User: Which surface of this target, an SMI1/KNR4 family protein from Pseudomonadota, does the 72-residue minibinder cover?

Target: MNSFDVIPNKRPEQNGGLAADVWPELGEDFVLNQFYRNYSGAEGWLGEGYFAVWTRQEISKFKEPNFLAYPEEYHFFASDGGGTQFGFFVRDGEVLFLSAPDIGGENDIRILGKWPDLLKAIKLGDYI

Starting binder: MLTEKQKAYLAAQQLVEERQREKPSRNAYPAAFRLVRYRIVGDDERAQEARDILIAAGREDLVEELEALFDA

Here is the predicted structure of the unmutated complex.
């Protein structure tokens, strides 16, 4: 099963993978680097949760607002279209995906697990 | 301590959540949160796109309420 098959309404990447990786330090096998080589973004319902995967430009823009007051090691790339955003951080060489309120702090972060765990949490609506 | 932008965002979030409970819509309210995000970051073009989606969905009332929170 392709890691991206369940993601709704994926938009093809215009340059066919000529764009630089978003997180080159995490390697070519990092799932989001693979996603952004093939797709510019995605948006729609995944079961009970809305999953809006931001474009490269949106990732950059949404880092700037003061209402996203999380430490720099947390990297956000998606929204539930409601007030929760999805991201990841690296701990001991391992990428862990998470959810967090748009306005909040480190204590409000919920670790969801690996990429499949993130998708499952969104599909079940169980990420808050 | 919350910044003025954070206070406006929370007020907008509460408003959208109240309207979602009153009249659920799977498609209108993601656009409402998009409008709020783009207003906070100051991207007028993307904010207008979100506004257009809401207007097309018959929710200009929500656009007016949300804009009022930011135009103080």
């Amino acid at each position: 099963m392709n890691s991206f098959d369940v993601i709704p309404n994926k938009r093809p990447e215009q340059n066919g993978g000529l764009a630089a990786d978003v997180w080159p330090e995490l390697g070519e096998d990092f799932v989001l680097n693979q996603f952004y080589r093939n797709y510019s973004g995605a948006e729609g319902w995944l079961g009970e949760g809305y999953f809006a995967v931001w474009t490269r430009q949106e990732i950059s823009k949404f880092k700037e607002p003061n209402f996203l007051a999380y430490p720099e090691e947390y990297h956000f790339f998606a929204s539930d279209g409601g007030g929760t955003q999805f991201g990841f951080f690296v701990r001991d060489g391992e990428v862990l995906f998470l959810s967090a309120p748009d306005i909040g702090g480190e204590n409000d972060i919920r670790i969801l697990g690996k990429w499949p765990d993130l998708l499952k949490a969104i599909k079940l609506g169980d990420y808050i | 301590m919350l910044t003025e932008k954070q206070k406006a965002y929370l007020a907008a979030q509460q408003l959208v959540e109240e309207r979602q409970r009153e009249k659920p819509s799977r498609n209108a309210y993601p656009a409402a949160f998009r409008l709020v995000r783009y207003r906070i970051v100051g991207d007028d073009e993307r904010a207008q796109e979100a506004r257009d989606i809401l207007i097309a969905a018959g929710r200009e009332d929500l656009v007016e309420e949300l804009e009022a929170l930011f135009d103080a």

Advisor: It covers a patch of loops, strands and a helix. The binder's first helix lies against target Phe67, Asp102 and Ile103, and the following loop reaches target Trp45. Its second helix crosses target Tyr50, Gly81, Gly82 and Phe62, with the target's charged Glu43, Glu58 and Lys61 nearby. All structures and binding effects here are computed predictions, not experimental findings.

User: The first trial is Arg26Val. This binder loop residue rests on target Trp45 and shares a backbone hydrogen bond with it. What's the effect on binding?

Advisor: Negative, as predicted. The variant has no reliable bound pose, so its contacts are unknown. A short, branched valine probably cannot lie along the tryptophan ring as arginine does. The starting design remains the parent sequence, the best so far, on which the next mutation is made.

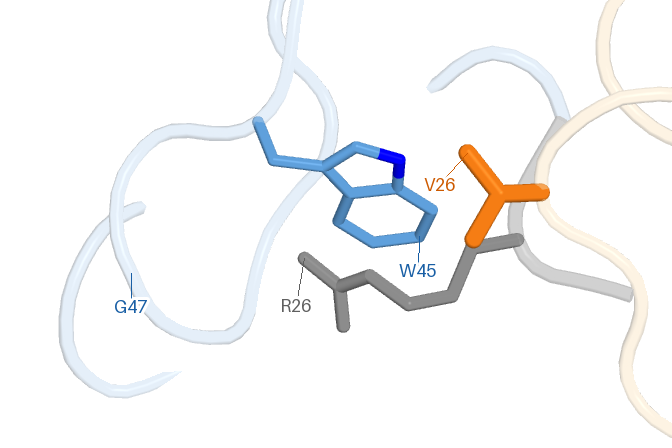
Arg26Val laid onto the earlier pose near target Trp45 and Gly47, with the old side chain gray, the new one orange and target residues blue. Here and below, any dashes link polar atoms that lie close in one sampled model; the text follows the consensus of the predictions, so the two can differ.

User: Binder Gln6, in the first helix, packs against target Phe67 and Ile103. Imagine a version differing only by Gln6Glu. How would its affinity compare?

Advisor: Predicted affinity is roughly unchanged, so the parent sequence stays. Glutamate only grazes target Phe67, Leu68 and Ile103, while binder Tyr9 gains contact with that phenylalanine. The two changes may offset each other.

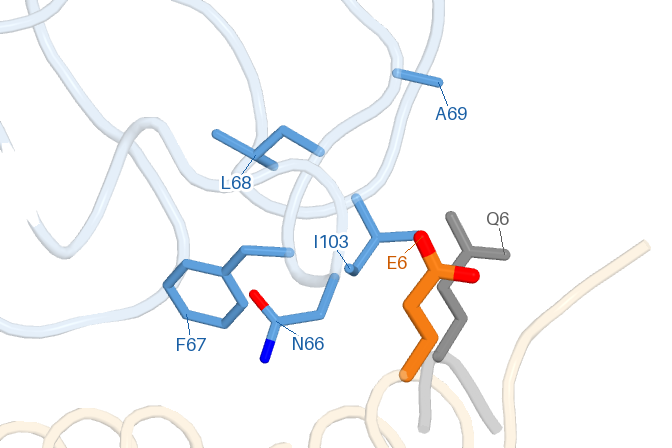
Gln6Glu beside target Phe67, Leu68 and Ile103.

User: One turn along, binder Leu10 leans on target Ile103. Could Leu10Val weaken the interaction?

Advisor: Unlikely; it is predicted to stay similar, and leucine is retained. Valine still reaches target Ile103, and binder Tyr9 again picks up target Phe67. A smaller hydrophobic side chain seems sufficient here.

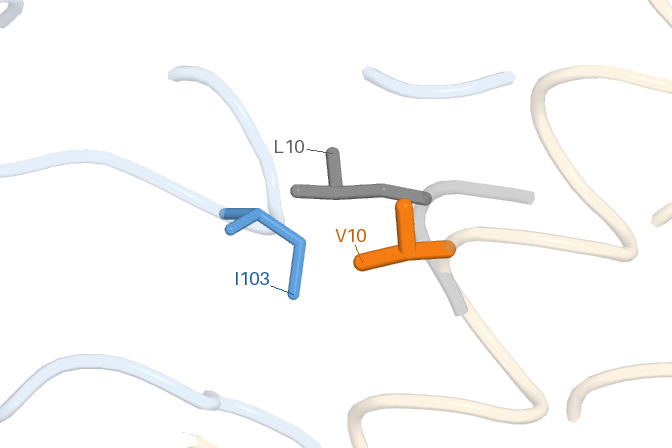
Leu10Val next to target Ile103.

User: Binder Val36, in the second helix, has no lasting contact with the target. Is Val36Ile worth synthesizing for tighter binding?

Advisor: Yes, it is predicted to bind better and joins the parent sequence. Isoleucine makes no lasting target contact either. Binder Tyr9 gains target Phe67, while binder Arg37 leaves target Trp54. These shifts don't explain the gain, though the extra carbon might improve the binder's own packing.

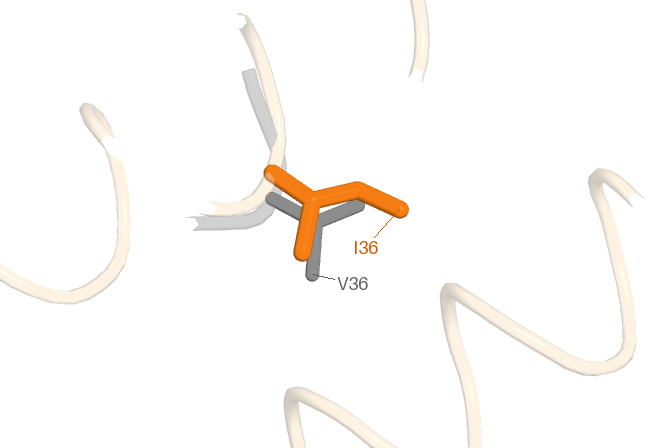
Val36Ile, with no target residue close enough to be drawn.

User: Back to binder Leu10 and its contact with target Ile103. Is Leu10Arg positive, negative or null for affinity?

Advisor: Strongly negative in the prediction, so it is dropped. Arginine still touches target Ile103, but salt bridges vanish from binder Arg37 to target Asp102 and from binder Asp43 to target Lys61. Unlike valine, a long, charged side chain may unsettle this hydrophobic spot and shift the interface.

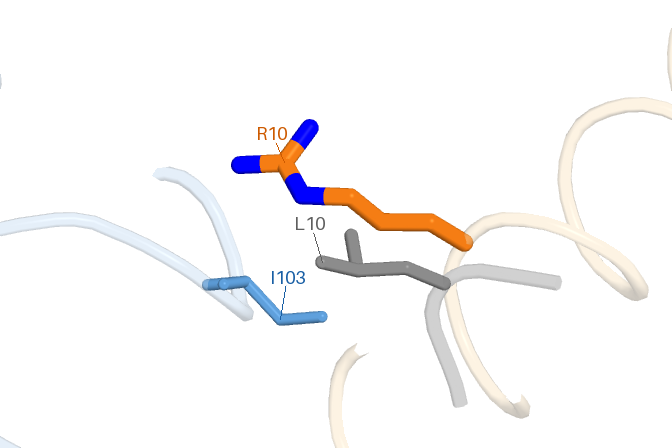
Leu10Arg alongside target Ile103.

User: Binder Tyr29, early in the second helix, only brushes target Gly81 and Gly82. What does Tyr29Lys do to binding?

Advisor: The predicted effect is positive, and it is carried forward. Lysine touches the same glycines just as lightly, while binder Arg37 regains target Trp54. A positive charge may suit this rather acidic target, but no new salt bridge appears to support that idea.

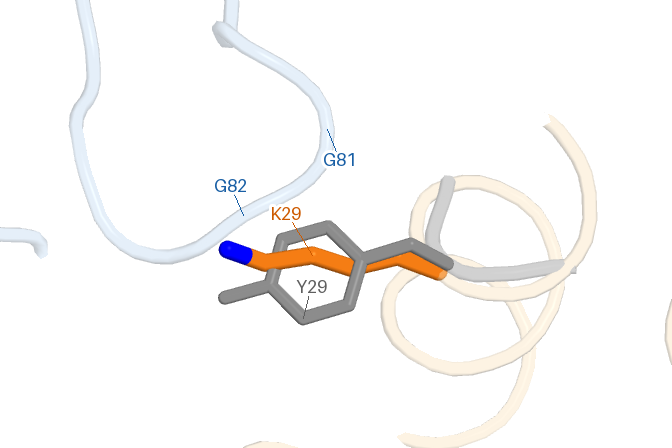
Tyr29Lys near target Gly81 and Gly82.

User: Binder Phe33, in the same helix, lies on target Gly81 and Gly82. How would a Phe33Leu version compare with the parent sequence?

Advisor: Its predicted affinity is much lower, so phenylalanine stays. Leucine still meets both glycines, and binder Val41 gains target Lys61. Glycines leave their backbone exposed, and a flat ring probably covers it better than a branched side chain can.

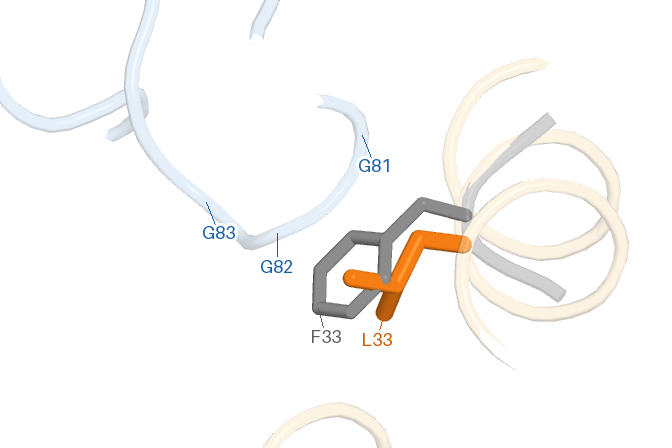
Phe33Leu at target Gly81, Gly82 and Gly83.

User: Binder Arg37, a turn further on, packs against target Trp54 and Phe62 and forms a salt bridge with target Asp102. Could Arg37Asn weaken binding?

Advisor: Yes, it is expected to, and it is set aside. Asparagine touches target Phe62 and Phe67 but loses the tryptophan and the salt bridge. A hydrogen bond from binder Thr3 to the backbone of target Asn66 also goes. Arginine's reach and charge both seem useful here.

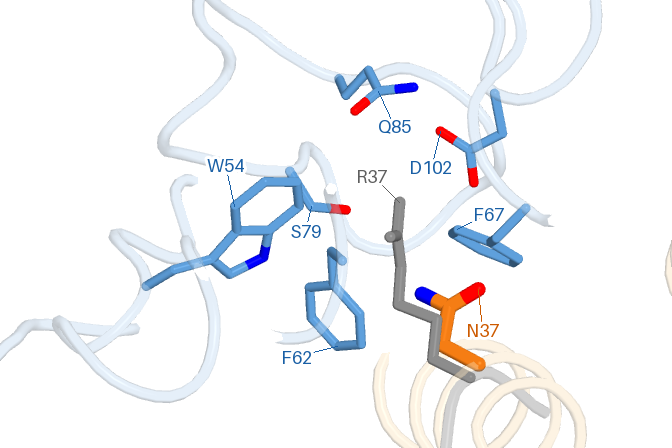
Arg37Asn among target Trp54, Phe62, Phe67 and Asp102.

User: Binder Pro30, near the start of the second helix, sits against target Tyr50. Is Pro30Ser worth making?

Advisor: No, it is predicted to bind far worse, and proline is kept. Serine still touches target Tyr50. Binder Gln6, Arg34 and Val41 gain contacts with target Asn66, Glu43 and Lys61 respectively, while binder Thr3 loses its hydrogen bond. Proline's rigid ring may both fit the tyrosine and steady the helix start.

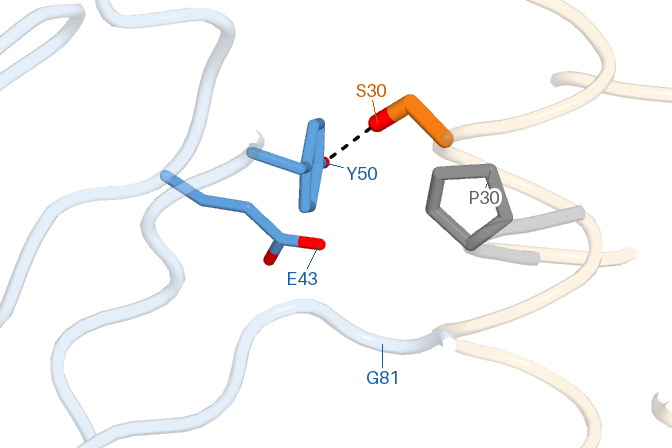
Pro30Ser with target Glu43, Tyr50 and Gly81.

User: Returning to binder Phe33, over target Gly81 and Gly82, how would you rate Phe33Ile?

Advisor: Very negative, by prediction, and it is discarded. No dependable bound pose emerges. Like leucine, isoleucine is hydrophobic but has no flat face, which suggests that shape matters against these glycines.

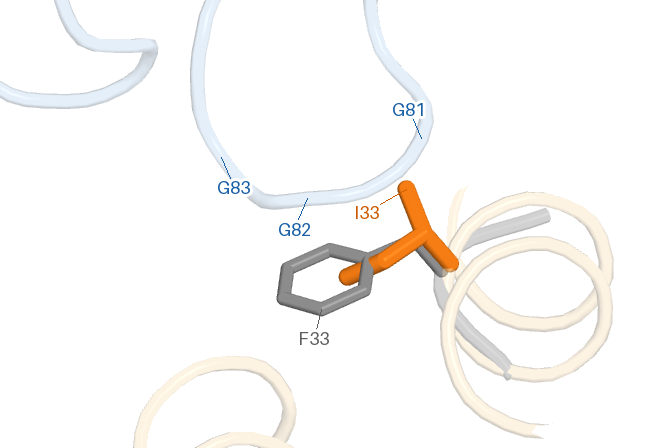
Phe33Ile with target Gly81, Gly82 and Gly83.

User: Binder Tyr38, in the second helix, hydrogen-bonds to target Glu58 and packs against it and target Phe62. What's the effect of Tyr38Arg?

Advisor: Sharply negative in the model, leaving the parent sequence unchanged. Arginine forms a salt bridge with target Glu58, and binder Val41 gains target Lys61, but the tyrosine's packing is lost. The charge pair apparently cannot replace a ring that supplies both packing and a hydrogen bond.

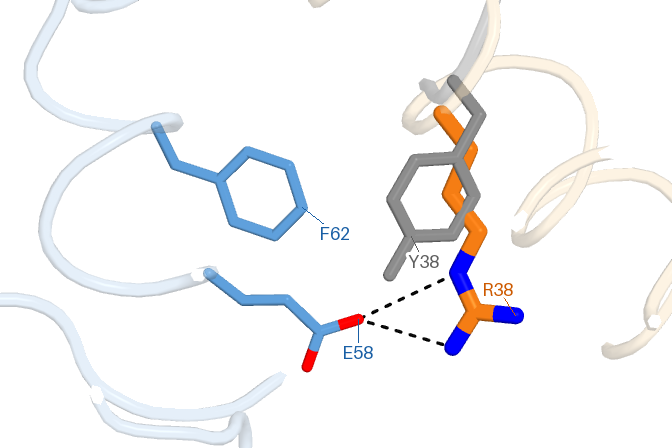
Tyr38Arg facing target Glu58 and Phe62.

User: Imagine Pro30Ala, again changing the binder proline that rests on target Tyr50. How would affinity compare?

Advisor: It is computed to be much lower, so alanine is not adopted. Contact with target Tyr50 persists, and as with serine, binder Arg34 and Val41 gain packing while binder Thr3 loses its hydrogen bond. Alanine is nonpolar and favors helices, so the missing proline ring is a likelier cause than serine's polarity.

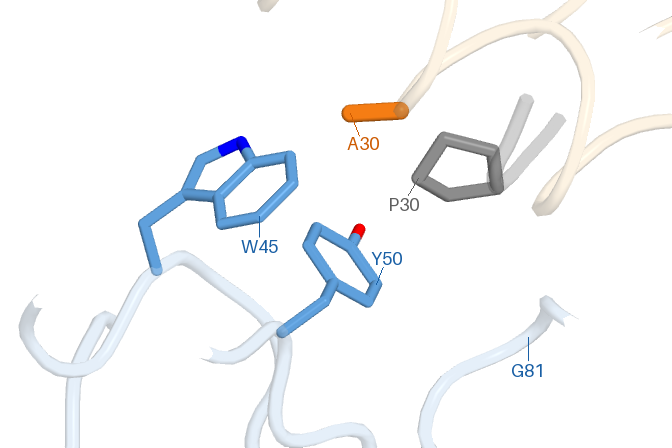
Pro30Ala near target Trp45, Tyr50 and Gly81.

User: Could Pro30Leu, at that same contact with target Tyr50, weaken the interaction?

Advisor: Yes, the prediction is weaker binding, though less severely than with serine or alanine. Proline stays. Leucine reaches target Tyr50 and Gly81, but binder Arg26 loses a hydrogen bond to the backbone of target Gly47. Bulk may restore some packing without supplying proline's rigidity.

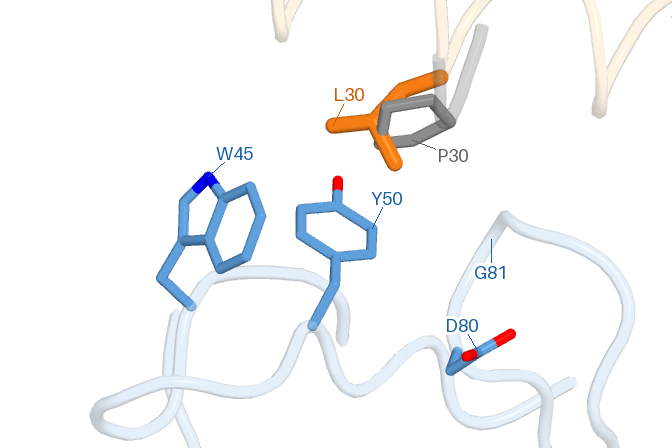
Pro30Leu beside target Trp45, Tyr50 and Gly81.

User: Is Phe33Tyr, at the binder ring covering target Gly81 and Gly82, worth synthesizing?

Advisor: Yes, predicted binding improves, and it enters the parent sequence. Tyrosine keeps both glycines and extends to target Gly83, while binder Gln6 gains a hydrogen bond to the backbone of target Phe67. It retains the flat ring that leucine and isoleucine lack, and its hydroxyl probably lengthens the fit along the loop.

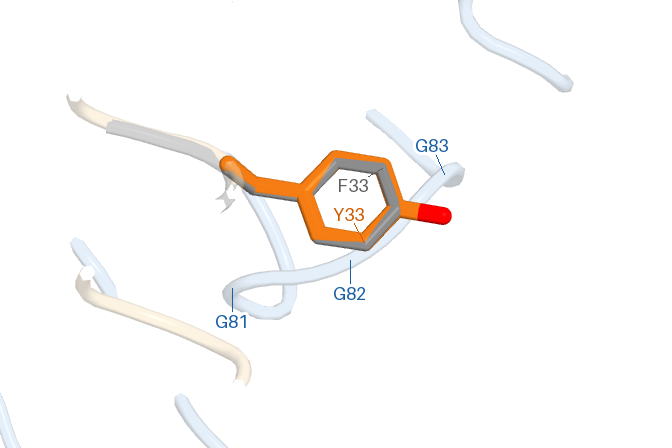
Phe33Tyr against target Gly81, Gly82 and Gly83.

User: Binder Lys5, in the first helix, now packs against target Glu64, Asn66 and Phe67, with a salt bridge to the glutamate. Rate Lys5Arg for affinity.

Advisor: Negative, according to the prediction, so lysine remains. Arginine only skims target Asn66, the salt bridge is gone, and binder Thr3 stops packing on that asparagine. The charge is the same, but the broader tip may not fit where lysine does.

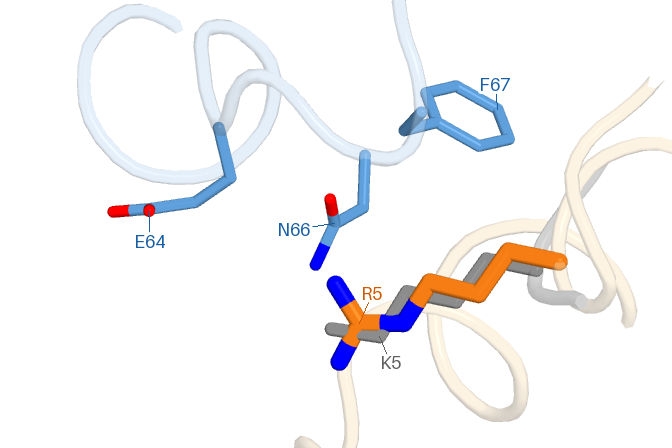
Lys5Arg near target Glu64, Asn66 and Phe67.

User: What's the effect of Leu10Gly, at the binder leucine touching target Ile103?

Advisor: It is predicted to be strongly negative and is not kept. Glycine has no lasting target contact. Binder Thr3 loses its hold on target Asn66, and binder Gln6 its hydrogen bond to target Phe67. Glycine removes the hydrophobic contact that valine preserves and may also loosen the helix.

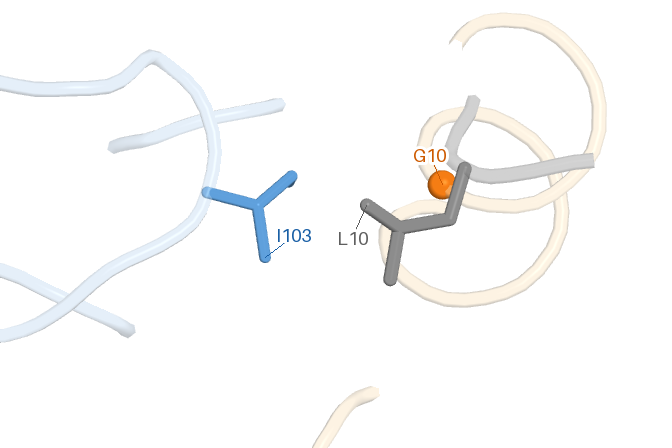
Leu10Gly opposite target Ile103.

User: Which design comes out best overall?

Advisor: The one carrying Tyr29Lys+Phe33Tyr+Val36Ile. It is predicted to bind far better than the start, with a confidently modelled interface.

Final binder: MLTEKQKAYLAAQQLVEERQREKPSRNAKPAAYRLIRYRIVGDDERAQEARDILIAAGREDLVEELEALFDA

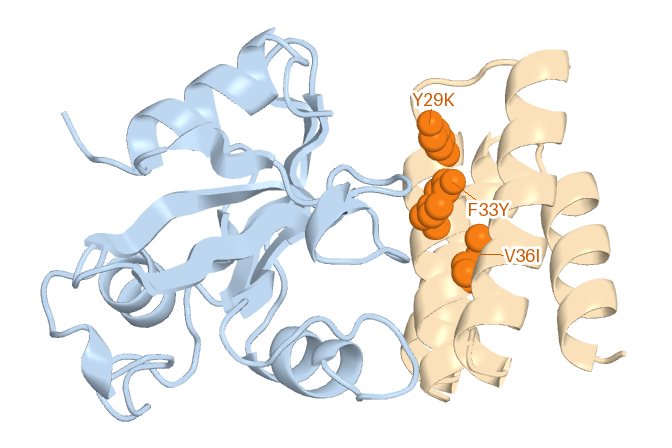
The final complex, with the target pale blue, the binder pale orange and the side chains that differ from the start as orange spheres.

User: What does this target want from a binder?

Advisor: The predictions favor an aromatic ring at binder position 33, preferably tyrosine, over target Gly81 to Gly83, and proline at 30 against target Tyr50. They favor binder Tyr38 at target Glu58 and Phe62, and leucine or valine at 10 against target Ile103. Long, positive side chains suit several sites: binder Arg37 at target Asp102, binder Arg26 on target Trp45, and binder Lys5 at target Glu64. Binder Lys29 and Ile36 also help in the predictions, although their contacts don't show why.

The predictions argue against branched aliphatic residues at binder position 33, serine, alanine or leucine at 30, and arginine or glycine at 10. They also disfavor shortening the arginines at 26 and 37, or putting arginine at 5 or 38, where a complementary charge appears not to make up for lost packing.